The target is a protein from the fungal family Cordycipitaceae that contains a cytosolic fatty-acid binding protein domain. The site is a surface made mostly of strands, and the binder is a nanobody of 113 residues.

Target sequence: MSGVGGDPASPNTQASNKRFSSNHFGNIPNAISKKMQDVIIGKYRLSKTENFDAFLAEIGLGYIKRKLAQSTSPEITISRDGDRWTMVTSSALSTSQVSFVLGEDFAEDRQDGVSVTSRVTADENRSNTWTQTQKPGDGKDVTIVREFGDKELKVTSTVNGVTAHRVYVRV

Starting nanobody: QVQLVESGGGLVQPGRSLRLSCAASGYFFFFKTTAWYRQAPGKQRELVASIFSSGVTNYADSVKGRFTISRDNGKNTVYLQMNSLKPEDTAVYYCNVNNGAYWGQGTQVTVSS

The predicted pose of the binder on its target:
């Protein structure tokens, strides 16, 4: 199996498609352009947050865990190897990662210990916007919308109608 | 340090069964989700079955009722029992853990007369 996982040390070893041969900078139907990859790939640090405590409470975190989660300023690092994306979230408390292909279901263990089936899709008309669904099978589905801009990443997370907003700045 | 080794693939006739195994070293299955994926020639890799850390299992619609994922904690091994195999099940099957971080090398399953 080449280009997807393999070695235990790195899921991103030997990207075969680091650079797309795109004819223009505009969106290409059903594909992420080179310019859109440059907007998405990178490192982001949390700058602003709204209503995150209520969101965490709704997904089931207790008071102590919610305060711990909110006490740090996490960084997100996004990279690509071929058609496989990796998001690494790092904070003073922990580091976690997920790796996926857009449009394909994947099994995910969340940092709160809940296992879900996830899928990340790119908006057909706005390839700089990702929507992730997390389905634990018990009815508390989570939707995470990530809007990538040149200087910031806007993250909107929703569970049972409780919505949080977080803004990361590119570093 | 983490190695996943898939085995049990092969060439079988339609309607027959195979049992795939994923054995781990440097990693313990019973605390994390383990998943089986497959990739047919010219297609994207797809999630086939998963067994959550809780023991709950999930299946792709195309294999429900035919495939069963299970875990043997004593042997640190995860299995995929594949019954009533069809030609469309032909693929390389991979086990994966840690949210896409660790993959085996894959085992080929070919269903053909």
């Amino acid at each position: 199996m080449s280009g997807v996982g393999g070695d235990p040390a790195s899921p991103n070893t030997q990207a075969s498609n680091k650079r797309f041969s795109s004819n223009h900078f505009g969106n290409i139907p059903n594909a992420i352009s080179k310019k859109m990859q440059d907007v998405i790939i990178g490192k982001y640090r949390l700058s602003k947050t709204e209503n995150f405590d209520a969101f965490l409470a709704e997904i089931g975190l207790g008071y102590i865990k919610r305060k711990l989660a909110q006490s740090t300023s996490p960084e997100i690092t996004i990279s690509r190897d071929g058609d496989r994306w990796t998001m690494v979230t790092s904070s003073a408390l922990s580091t976690s990662q997920v790796s996926f292909v857009l449009g394909e279901d994947f099994a995910e263990d969340r940092q709160d210990g809940v296992s879900v089936t996830s899928r990340v899709t790119a908006d057909e008309n706005r390839s700089n916007t990702w929507t992730q669904t997390q389905k634990p099978g018990d009815g508390k589905d989570v939707t995470i919308v990530r809007e990538f801009g040149d200087k910031e990443l806007k993250v909107t997370s929703t569970v049972n109608g409780v919505t949080a907003h977080r803004v990361y700045v590119r570093v | 340090q983490v190695q996943l080794v898939e085995s049990g693939g092969g060439l079988v006739q339609p309607g027959r069964s195979l049992r795939l195994s994923c054995a781990a070293s440097g990693y313990f299955f019973f605390f994390k989700t383990t998943a089986w994926y497959r990739q047919a020639p010219g297609k994207q890799r797809e999630l086939v079955a998963s067994i959550f850390s809780s023991g709950v299992t999930n299946y792709a619609d195309s294999v429900k009722g035919r495939f069963t994922i299970s875990r043997d904690n004593g042997k640190n091994t995860v299995y995929l029992q594949m019954n009533s195999l069809k030609p469309e099940d032909t693929a390389v099957y991979y086990c994966n853990v840690n949210n896409g971080a660790y993959w085996g090398q894959g085992t080929q399953v070919t269903v053909s007369s």

Every structure and binding effect described here is computed, not measured. Numbering is sequential along each chain and follows no antibody scheme.

At the start, binder Asn99 in CDR3 pairs backbone to backbone with target Ser99. The binder's CDR1 meets target Asp109, and its CDR2 covers target Ser115 and Val116. From the framework, binder Tyr37 and Leu47 rest against target Phe106. Each mutant is compared with the best design so far, called the parent.

What happens when CDR2 receives S50A, F52H and N58T? Binder Phe52 lies against target Ser115 and Val116, while binder Ser50 and Asn58 only graze target Ala107 and Thr117, respectively.

Prediction: The mutant ranks lower and has no reliable placement on the target. Histidine is smaller and more polar than phenylalanine and may cover the valine poorly, though the other changes could contribute.

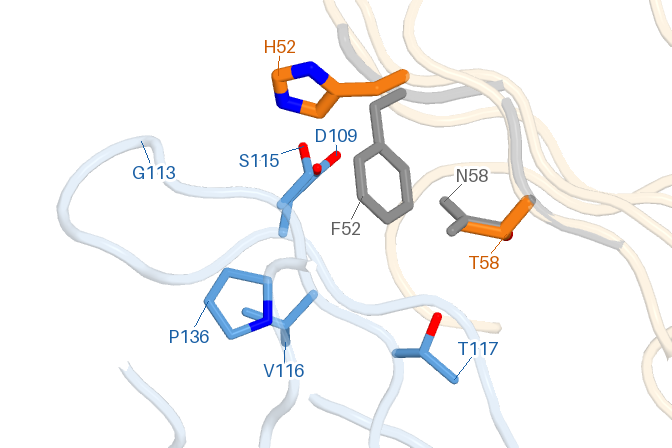
F52H and N58T are overlaid on the parent's pose near target Asp109, Ser115, Val116 and Thr117, with old side chains gray, new ones orange and target residues blue. In every panel, a dashed line is a polar contact in that particular model; some don't hold up in repeat predictions, and the text doesn't count them.

How do K32H in CDR1 and G100D and A101G in CDR3 fare? The old contacts are all faint: binder Lys32 with target Asp109, binder Gly100 with target Gln97 and Ser99, and binder Ala101 with target Gln97.

Prediction: This set is expected to reduce affinity greatly, and no clear binding mode emerges. An added negative charge may be unwelcome at an acidic site, and moving the glycine could unsettle the loop.

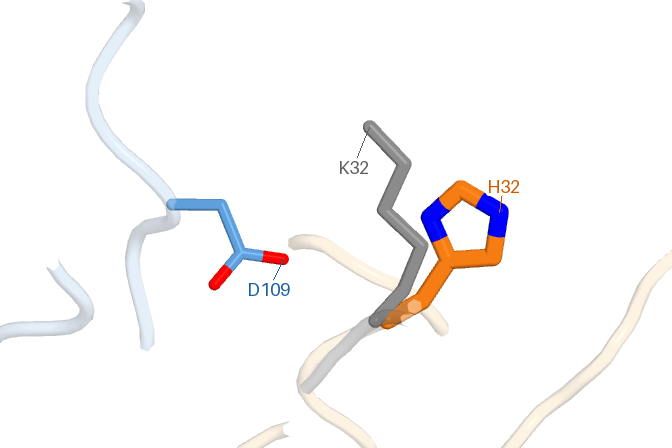
K32H is overlaid on the parent's pose beside target Asp109.

What follows from F52Y, S53L and N99Y? Binder Phe52 covers target Ser115 and Val116, and binder Ser53 hydrogen-bonds to that serine. Besides its backbone pairing, binder Asn99 bonds to the backbones of target Gln97 and Asp109 and sits against target Val98 and Glu108.

Prediction: The mutant ranks far lower, with an uncertain pose. A short amide can link two stretches of target backbone in a way that bulky tyrosine probably cannot, although N99Y is not tested alone.

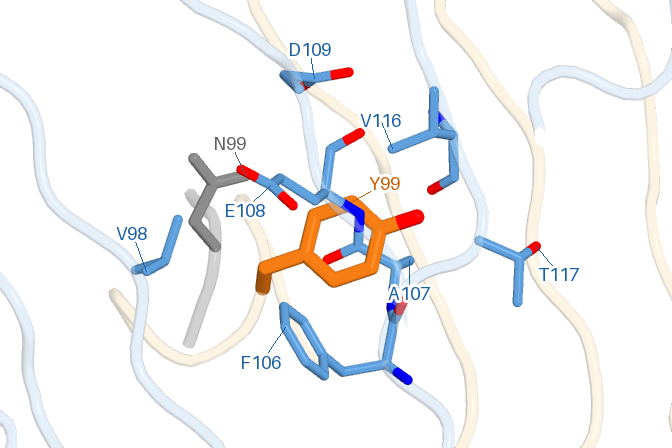
N99Y is overlaid on the parent's pose among target Val98, Phe106, Glu108 and Asp109.

What do T33A and G100N do together? Binder Thr33 hydrogen-bonds to target Asp109 and Ser115, with a further bond from its backbone to that aspartate. Binder Gly100 brushes target Gln97 and Ser99.

Prediction: The pair is predicted to be very harmful and yields no dependable complex. Alanine lacks threonine's hydroxyl, and asparagine restricts a backbone more than glycine does. Either could matter in this parent, but their effects cannot be separated.

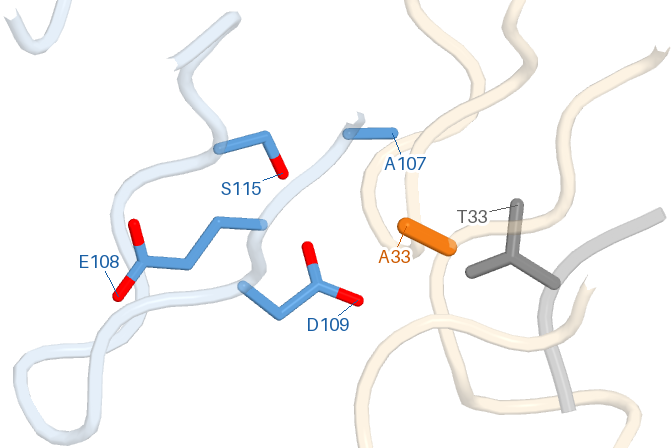
T33A is shown with target Ala107, Glu108, Asp109 and Ser115.

What is the effect of F31L and S53R? Binder Phe31 in CDR1 has no lasting contact with the target, while binder Ser53 in CDR2 hydrogen-bonds to target Ser115.

Prediction: The pair is expected to enhance affinity, and this mutant becomes the parent. The pose shifts, binder Arg53 bonds to the backbone of target Gly113, and binder Lys32 settles against target Asp109. Arginine's reach and positive charge plausibly suit this acidic surface, though F31L may share the credit.

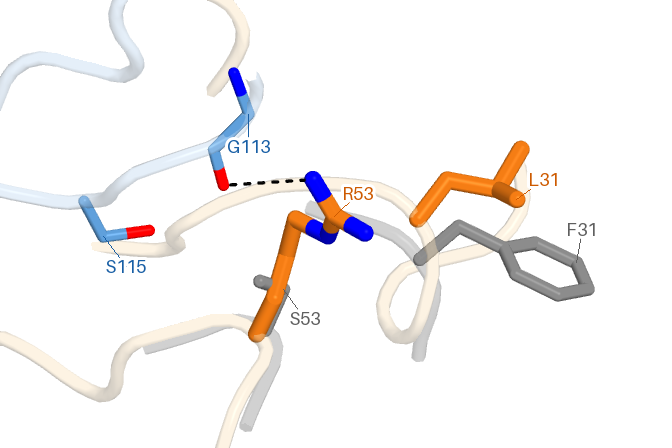
S53R and F31L are shown with target Gly113 and Ser115.

How does this parent respond to K32Q, G100N and A101V? Binder Lys32 leans on target Asp109 and binder Ala101 on target Gln97, while binder Gly100 just reaches target Gln97 and Ser99.

Prediction: Modelled binding is reduced, so the parent stays. Binder Asn100 rests on target Ser99 and bonds to its backbone, and binder Val101 keeps the contact with target Gln97, but binder Gln32 only skims target Asp109. A new hydrogen bond does not guarantee a gain, and the contacts leave the cause of the loss unclear.

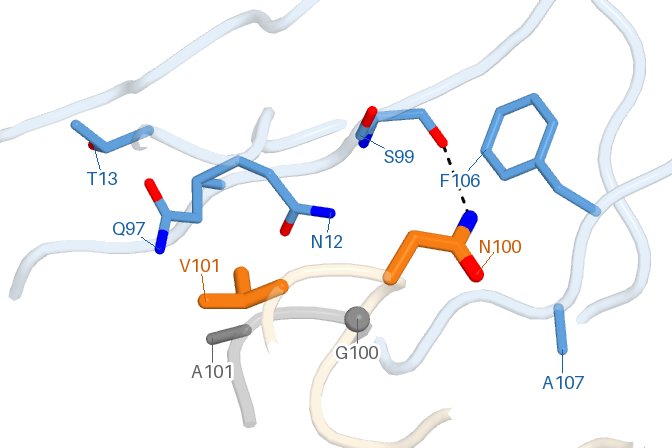
G100N and A101V are shown with target Gln97, Ser99, Phe106 and Ala107.

What comes of F52T and N58S? Binder Phe52 now lies across target Ser115, Val116 and Pro136, and binder Asn58 makes glancing contact with target Thr117.

Prediction: The mutant ranks far lower and cannot be placed with confidence. Threonine is probably too small to replace the broad ring surface, although N58S may also contribute.

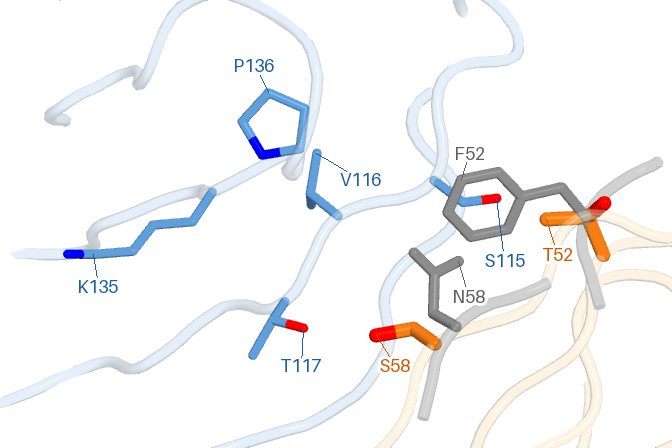
F52T and N58S are shown with target Ser115, Val116, Thr117 and Pro136.

What if K32Q and A101V come with T33A? Binder Lys32 contacts target Asp109, binder Thr33 hydrogen-bonds to target Asp109 and Ser115, and binder Ala101 touches target Gln97.

Prediction: This mutant ranks higher and becomes the parent. In a shifted pose, binder Ala33 fits against target Ala107 and Glu108 and keeps the backbone bond to target Asp109. Binder Gln32 makes only faint contacts, and binder Val101 stays on target Gln97.

The shift reaches the framework. Binder Arg45 gains a salt bridge with target Glu104, while binder Tyr37 meets that glutamate and moves its hydrogen bond from the backbone of target Ala107 to that of Asp105. Binder Arg53 loses its bond to target Gly113. The small alanine may let the nanobody sit closer, but the earlier result for T33A with G100N suggests that any benefit depends on the accompanying changes.

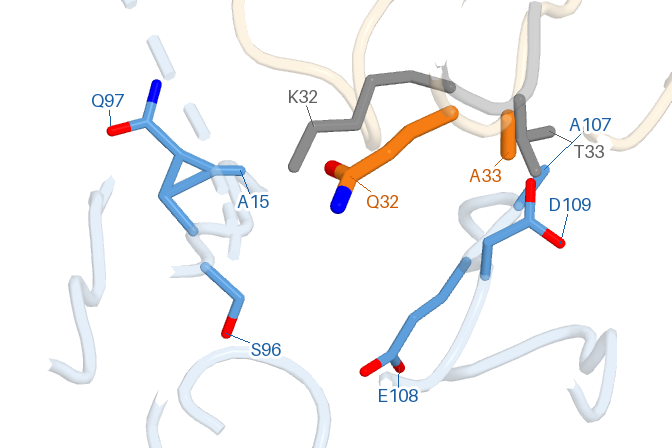
T33A and K32Q are shown near target Gln97, Ala107, Glu108 and Asp109, with the earlier binder laid onto the mutant's pose.

Where do S50Q, F52Y and N99M lead? Binder Ser50 grazes target Ala107, and binder Phe52 now spans target Ala107, Glu108, Asp109, Ser115 and Val116. Binder Asn99 still links the backbones of target Gln97 and Asp109.

Prediction: Computed binding is sharply reduced, and the pose is unresolved. Methionine cannot reproduce the amide's hydrogen bonds, which is one likely cause. The larger CDR2 side chains may also crowd the interface.

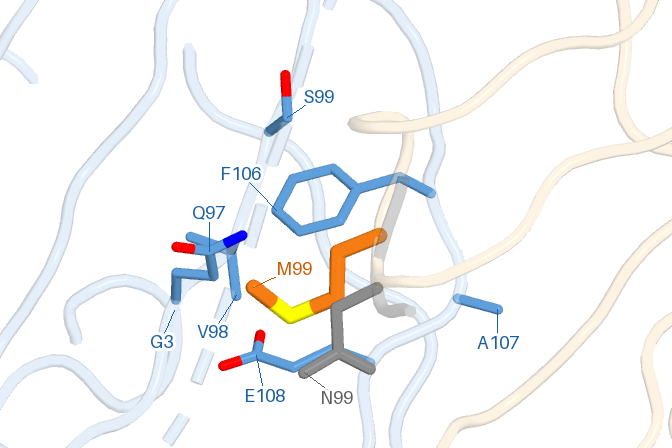
N99M is overlaid on the parent's pose near target Gln97, Val98, Ser99 and Glu108.

How does CDR1 take Q32L and A33V? Binder Gln32 lightly touches target Gln97 and Asp109. Binder Ala33 sits against target Ala107 and Glu108, with its backbone bonded to target Asp109.

Prediction: These changes are predicted to be very harmful, leaving no convincing pose. Valine branches as threonine does and may not fit the arrangement adopted with alanine. Leucine also puts a nonpolar group beside polar target residues.

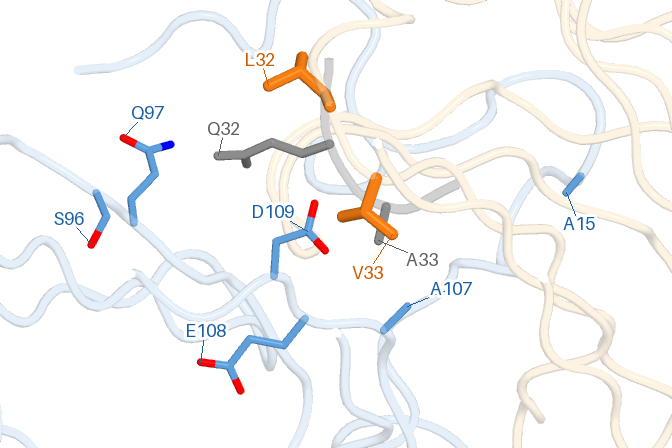
A33V and Q32L are shown with target Gln97, Ala107, Glu108 and Asp109.

And what about A33L with S50N? Binder Ala33 and Ser50 both meet target Ala107, the alanine closely and the serine only marginally.

Prediction: The mutant ranks far lower, without a trustworthy pose. Both mutants that enlarge binder Ala33 fare badly, which suggests little room against the target strand, though each carries a second change.

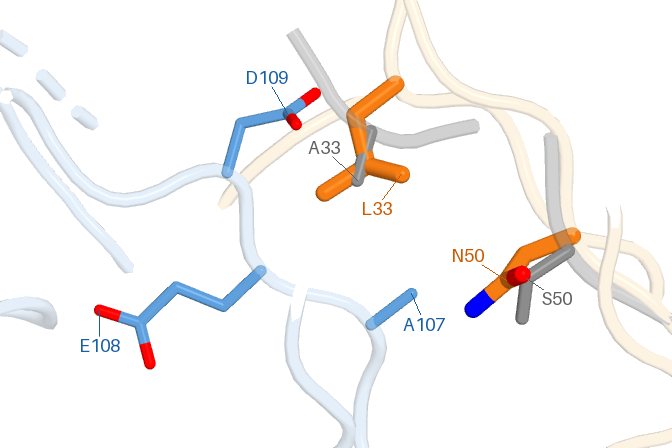
A33L and S50N are overlaid on the parent's pose beside target Ala107, Glu108 and Asp109.

What do R53L and S54I bring to CDR2? Binder Arg53 now bonds through its backbone to target Asp109, and binder Ser54 brushes target Ser115.

Prediction: The pair is expected to reduce affinity severely, and its placement is uncertain. Leucine could in principle keep a backbone bond, so the cause may be the lost positive charge or two greasy side chains facing a polar patch.

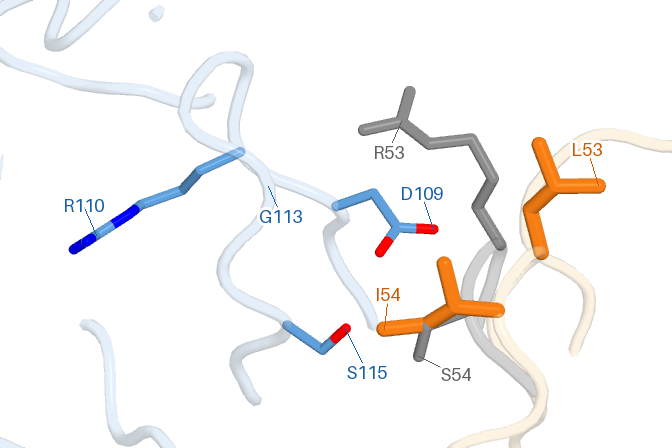
R53L and S54I are overlaid on the parent's pose near target Asp109, Arg110, Gly113 and Ser115.

What happens when N98G and G100N exchange two CDR3 residues? Binder Asn98 scarcely reaches target Gln97, and binder Gly100 has similarly light contact with target Arg84 and Ser99.

Prediction: Modelled binding is essentially unchanged, and the parent is kept. The pose shifts, with binder Gly98 still grazing target Gln97. Binder Asn100 bonds to the backbone of target Ser99 and lies against target Ser99 and Phe106, while binder Val101 picks up target Val98. The added contacts bring no clear gain, perhaps because rearranging the loop has a cost.

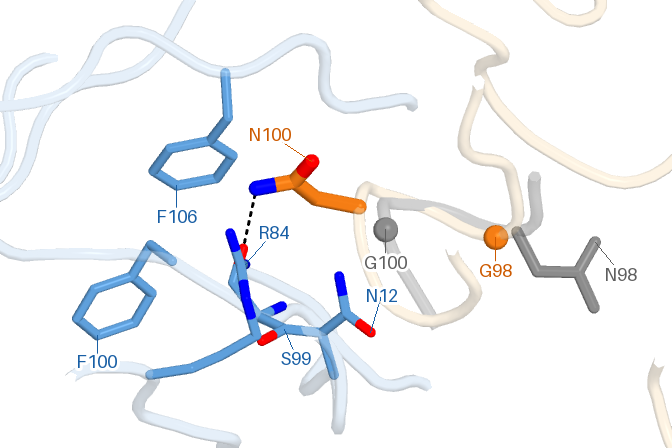
G100N and N98G are shown with target Arg84, Ser99, Phe100 and Phe106.

What if V56N joins N98G and G100N? Binder Val56 in CDR2 has no consistent target contact, while binder Asn98 skims target Gln97 and binder Gly100 skims target Arg84 and Ser99.

Prediction: The mutant ranks higher, and all three changes are carried forward. The pose shifts and the previous mutant's new contacts return. In addition, the backbone of binder Asn100 bonds to target Arg84, and binder Val101 reaches target Ser99. Only V56N separates the two mutants, so it accounts for the gain in this setting. Yet binder Asn56 has no regular partner on the target, so its effect is presumably indirect.

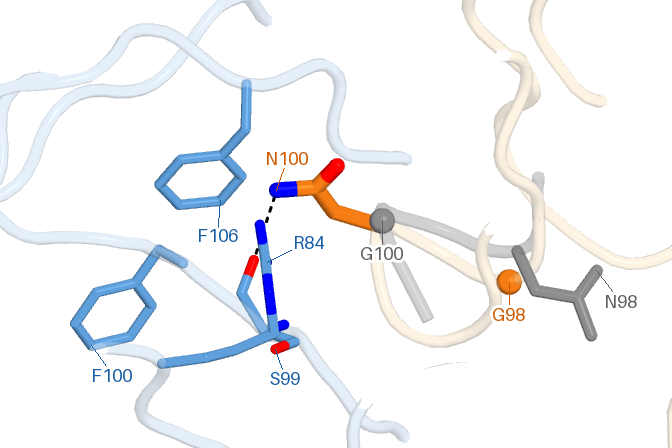
G100N and N98G appear beside target Arg84, Ser99, Phe100 and Phe106.

How do F28T and T34S affect the design? Binder Phe28 and Thr34 both belong to CDR1, and neither stays in contact with the target.

Prediction: The pair is predicted to be helpful and gives the new parent. The pose shifts, but neither new residue engages the target steadily, so contacts do not explain the gain. Smaller side chains may alter how the loop presents binder Ala33.

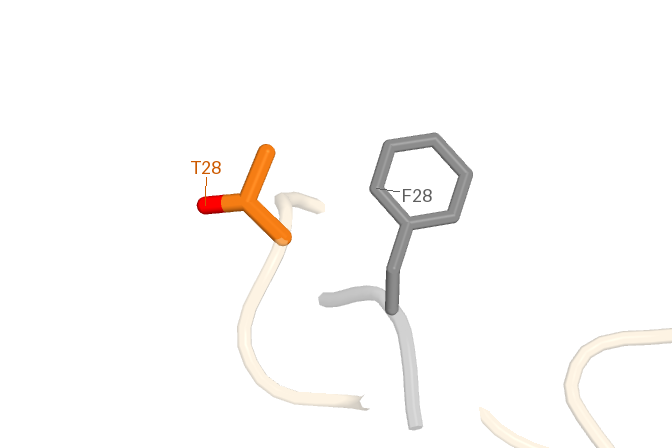
F28T is shown, with no target residue near enough to draw.

What results from F52V and S54Y? Binder Phe52 covers target Ala107 through Asp109 as well as Ser115 and Val116, while binder Ser54 just touches target Ser115.

Prediction: Computed binding is greatly reduced, with no well-defined complex. Valine probably cannot span both target strands, and a ring added two positions away does not appear to compensate.

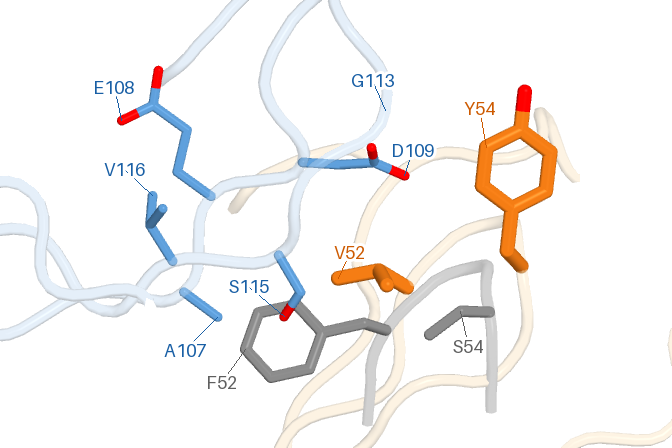
F52V and S54Y are shown with target Ala107, Glu108, Asp109, Ser115 and Val116.

How does F52V fare alongside N58P and N99R? Binder Phe52 bridges the same strands, binder Asn58 now hydrogen-bonds to target Thr117, and binder Asn99 holds the backbones of target Gln97, Ser99 and Asp109.

Prediction: This mutant ranks far lower and finds no reliable pose. Proline cannot supply asparagine's side-chain bond, and arginine is probably too long for the space that binder Asn99 fills. With three contact residues altered, the blame cannot be assigned to one.

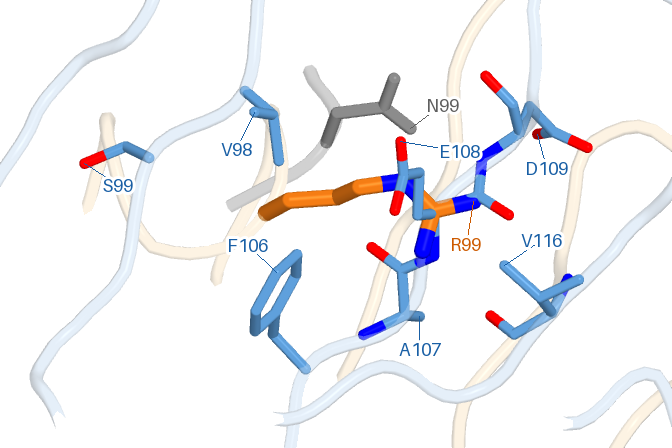
N99R is overlaid on the parent's pose among target Val98, Ser99, Glu108 and Asp109.

What is the outcome of F52H with G98L? Binder Phe52 rests on the patch around target Glu108 and Val116, and binder Gly98 grazes target Gln97.

Prediction: The changes are expected to reduce affinity strongly, and the binding mode is uncertain. Histidine keeps a ring but may lack the nonpolar surface needed here, while leucine could distort CDR3 next to binder Asn99.

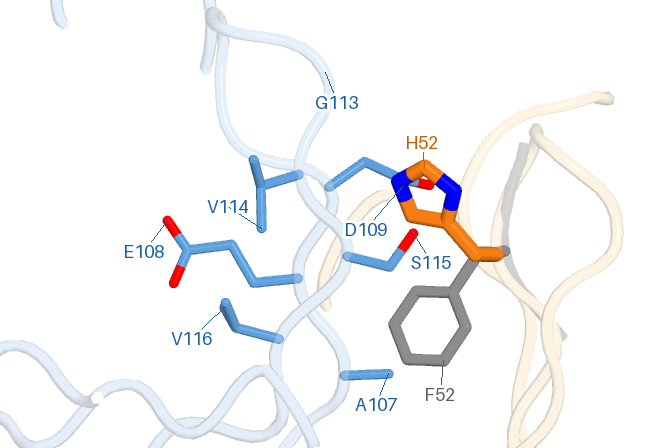
F52H is overlaid on the parent's pose near target Ala107, Glu108, Asp109, Ser115 and Val116.

The best design overall is the parent formed by F28T and T34S, which also carries F31L, K32Q, T33A, S53R, V56N, N98G, G100N and A101V. It ranks far higher than the starting nanobody, and its interface is predicted with confidence.

Final sequence: QVQLVESGGGLVQPGRSLRLSCAASGYTFFLQASAWYRQAPGKQRELVASIFRSGNTNYADSVKGRFTISRDNGKNTVYLQMNSLKPEDTAVYYCNVGNNVYWGQGTQVTVSS

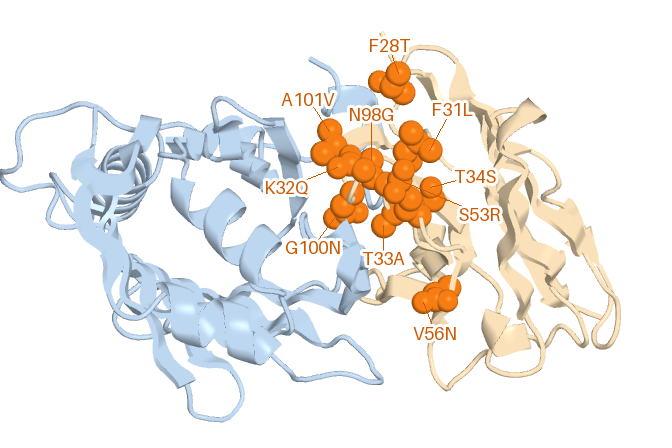
The whole final complex is shown with the target pale blue, the binder pale orange and side chains that differ from the start as orange spheres.

For this target, the predictions favor a binder that hydrogen-bonds to exposed strand backbone and fits closely around it. Three binder positions appear central: a short amide, Asn99, linking target Gln97, Ser99 and Asp109; a nonpolar ring, Phe52, spanning the strands that carry target Glu108 and Val116; and a small side chain, Ala33, against target Ala107 and Glu108.

Around that core, the favored design has binder Asn100 and Val101 along target Gln97 to Ser99, with glycine at binder position 98. It keeps CDR2 polar at Arg53, Asn56 and Asn58. The framework takes part too, with binder Tyr37 and Leu47 covering target Glu104 to Phe106, binder Arg45 pairing with target Glu104, and binder Trp103 lying against target Arg84.

The predictions disfavor mutants that replace binder Phe52 or Asn99, enlarge Ala33, put leucine at position 53 or add an acid at position 100, though all of this evidence comes from combined changes. They also show that residues outside the interface can matter, and that a change seen in a lower-ranking mutant can belong in a higher-ranking one when its neighbors differ.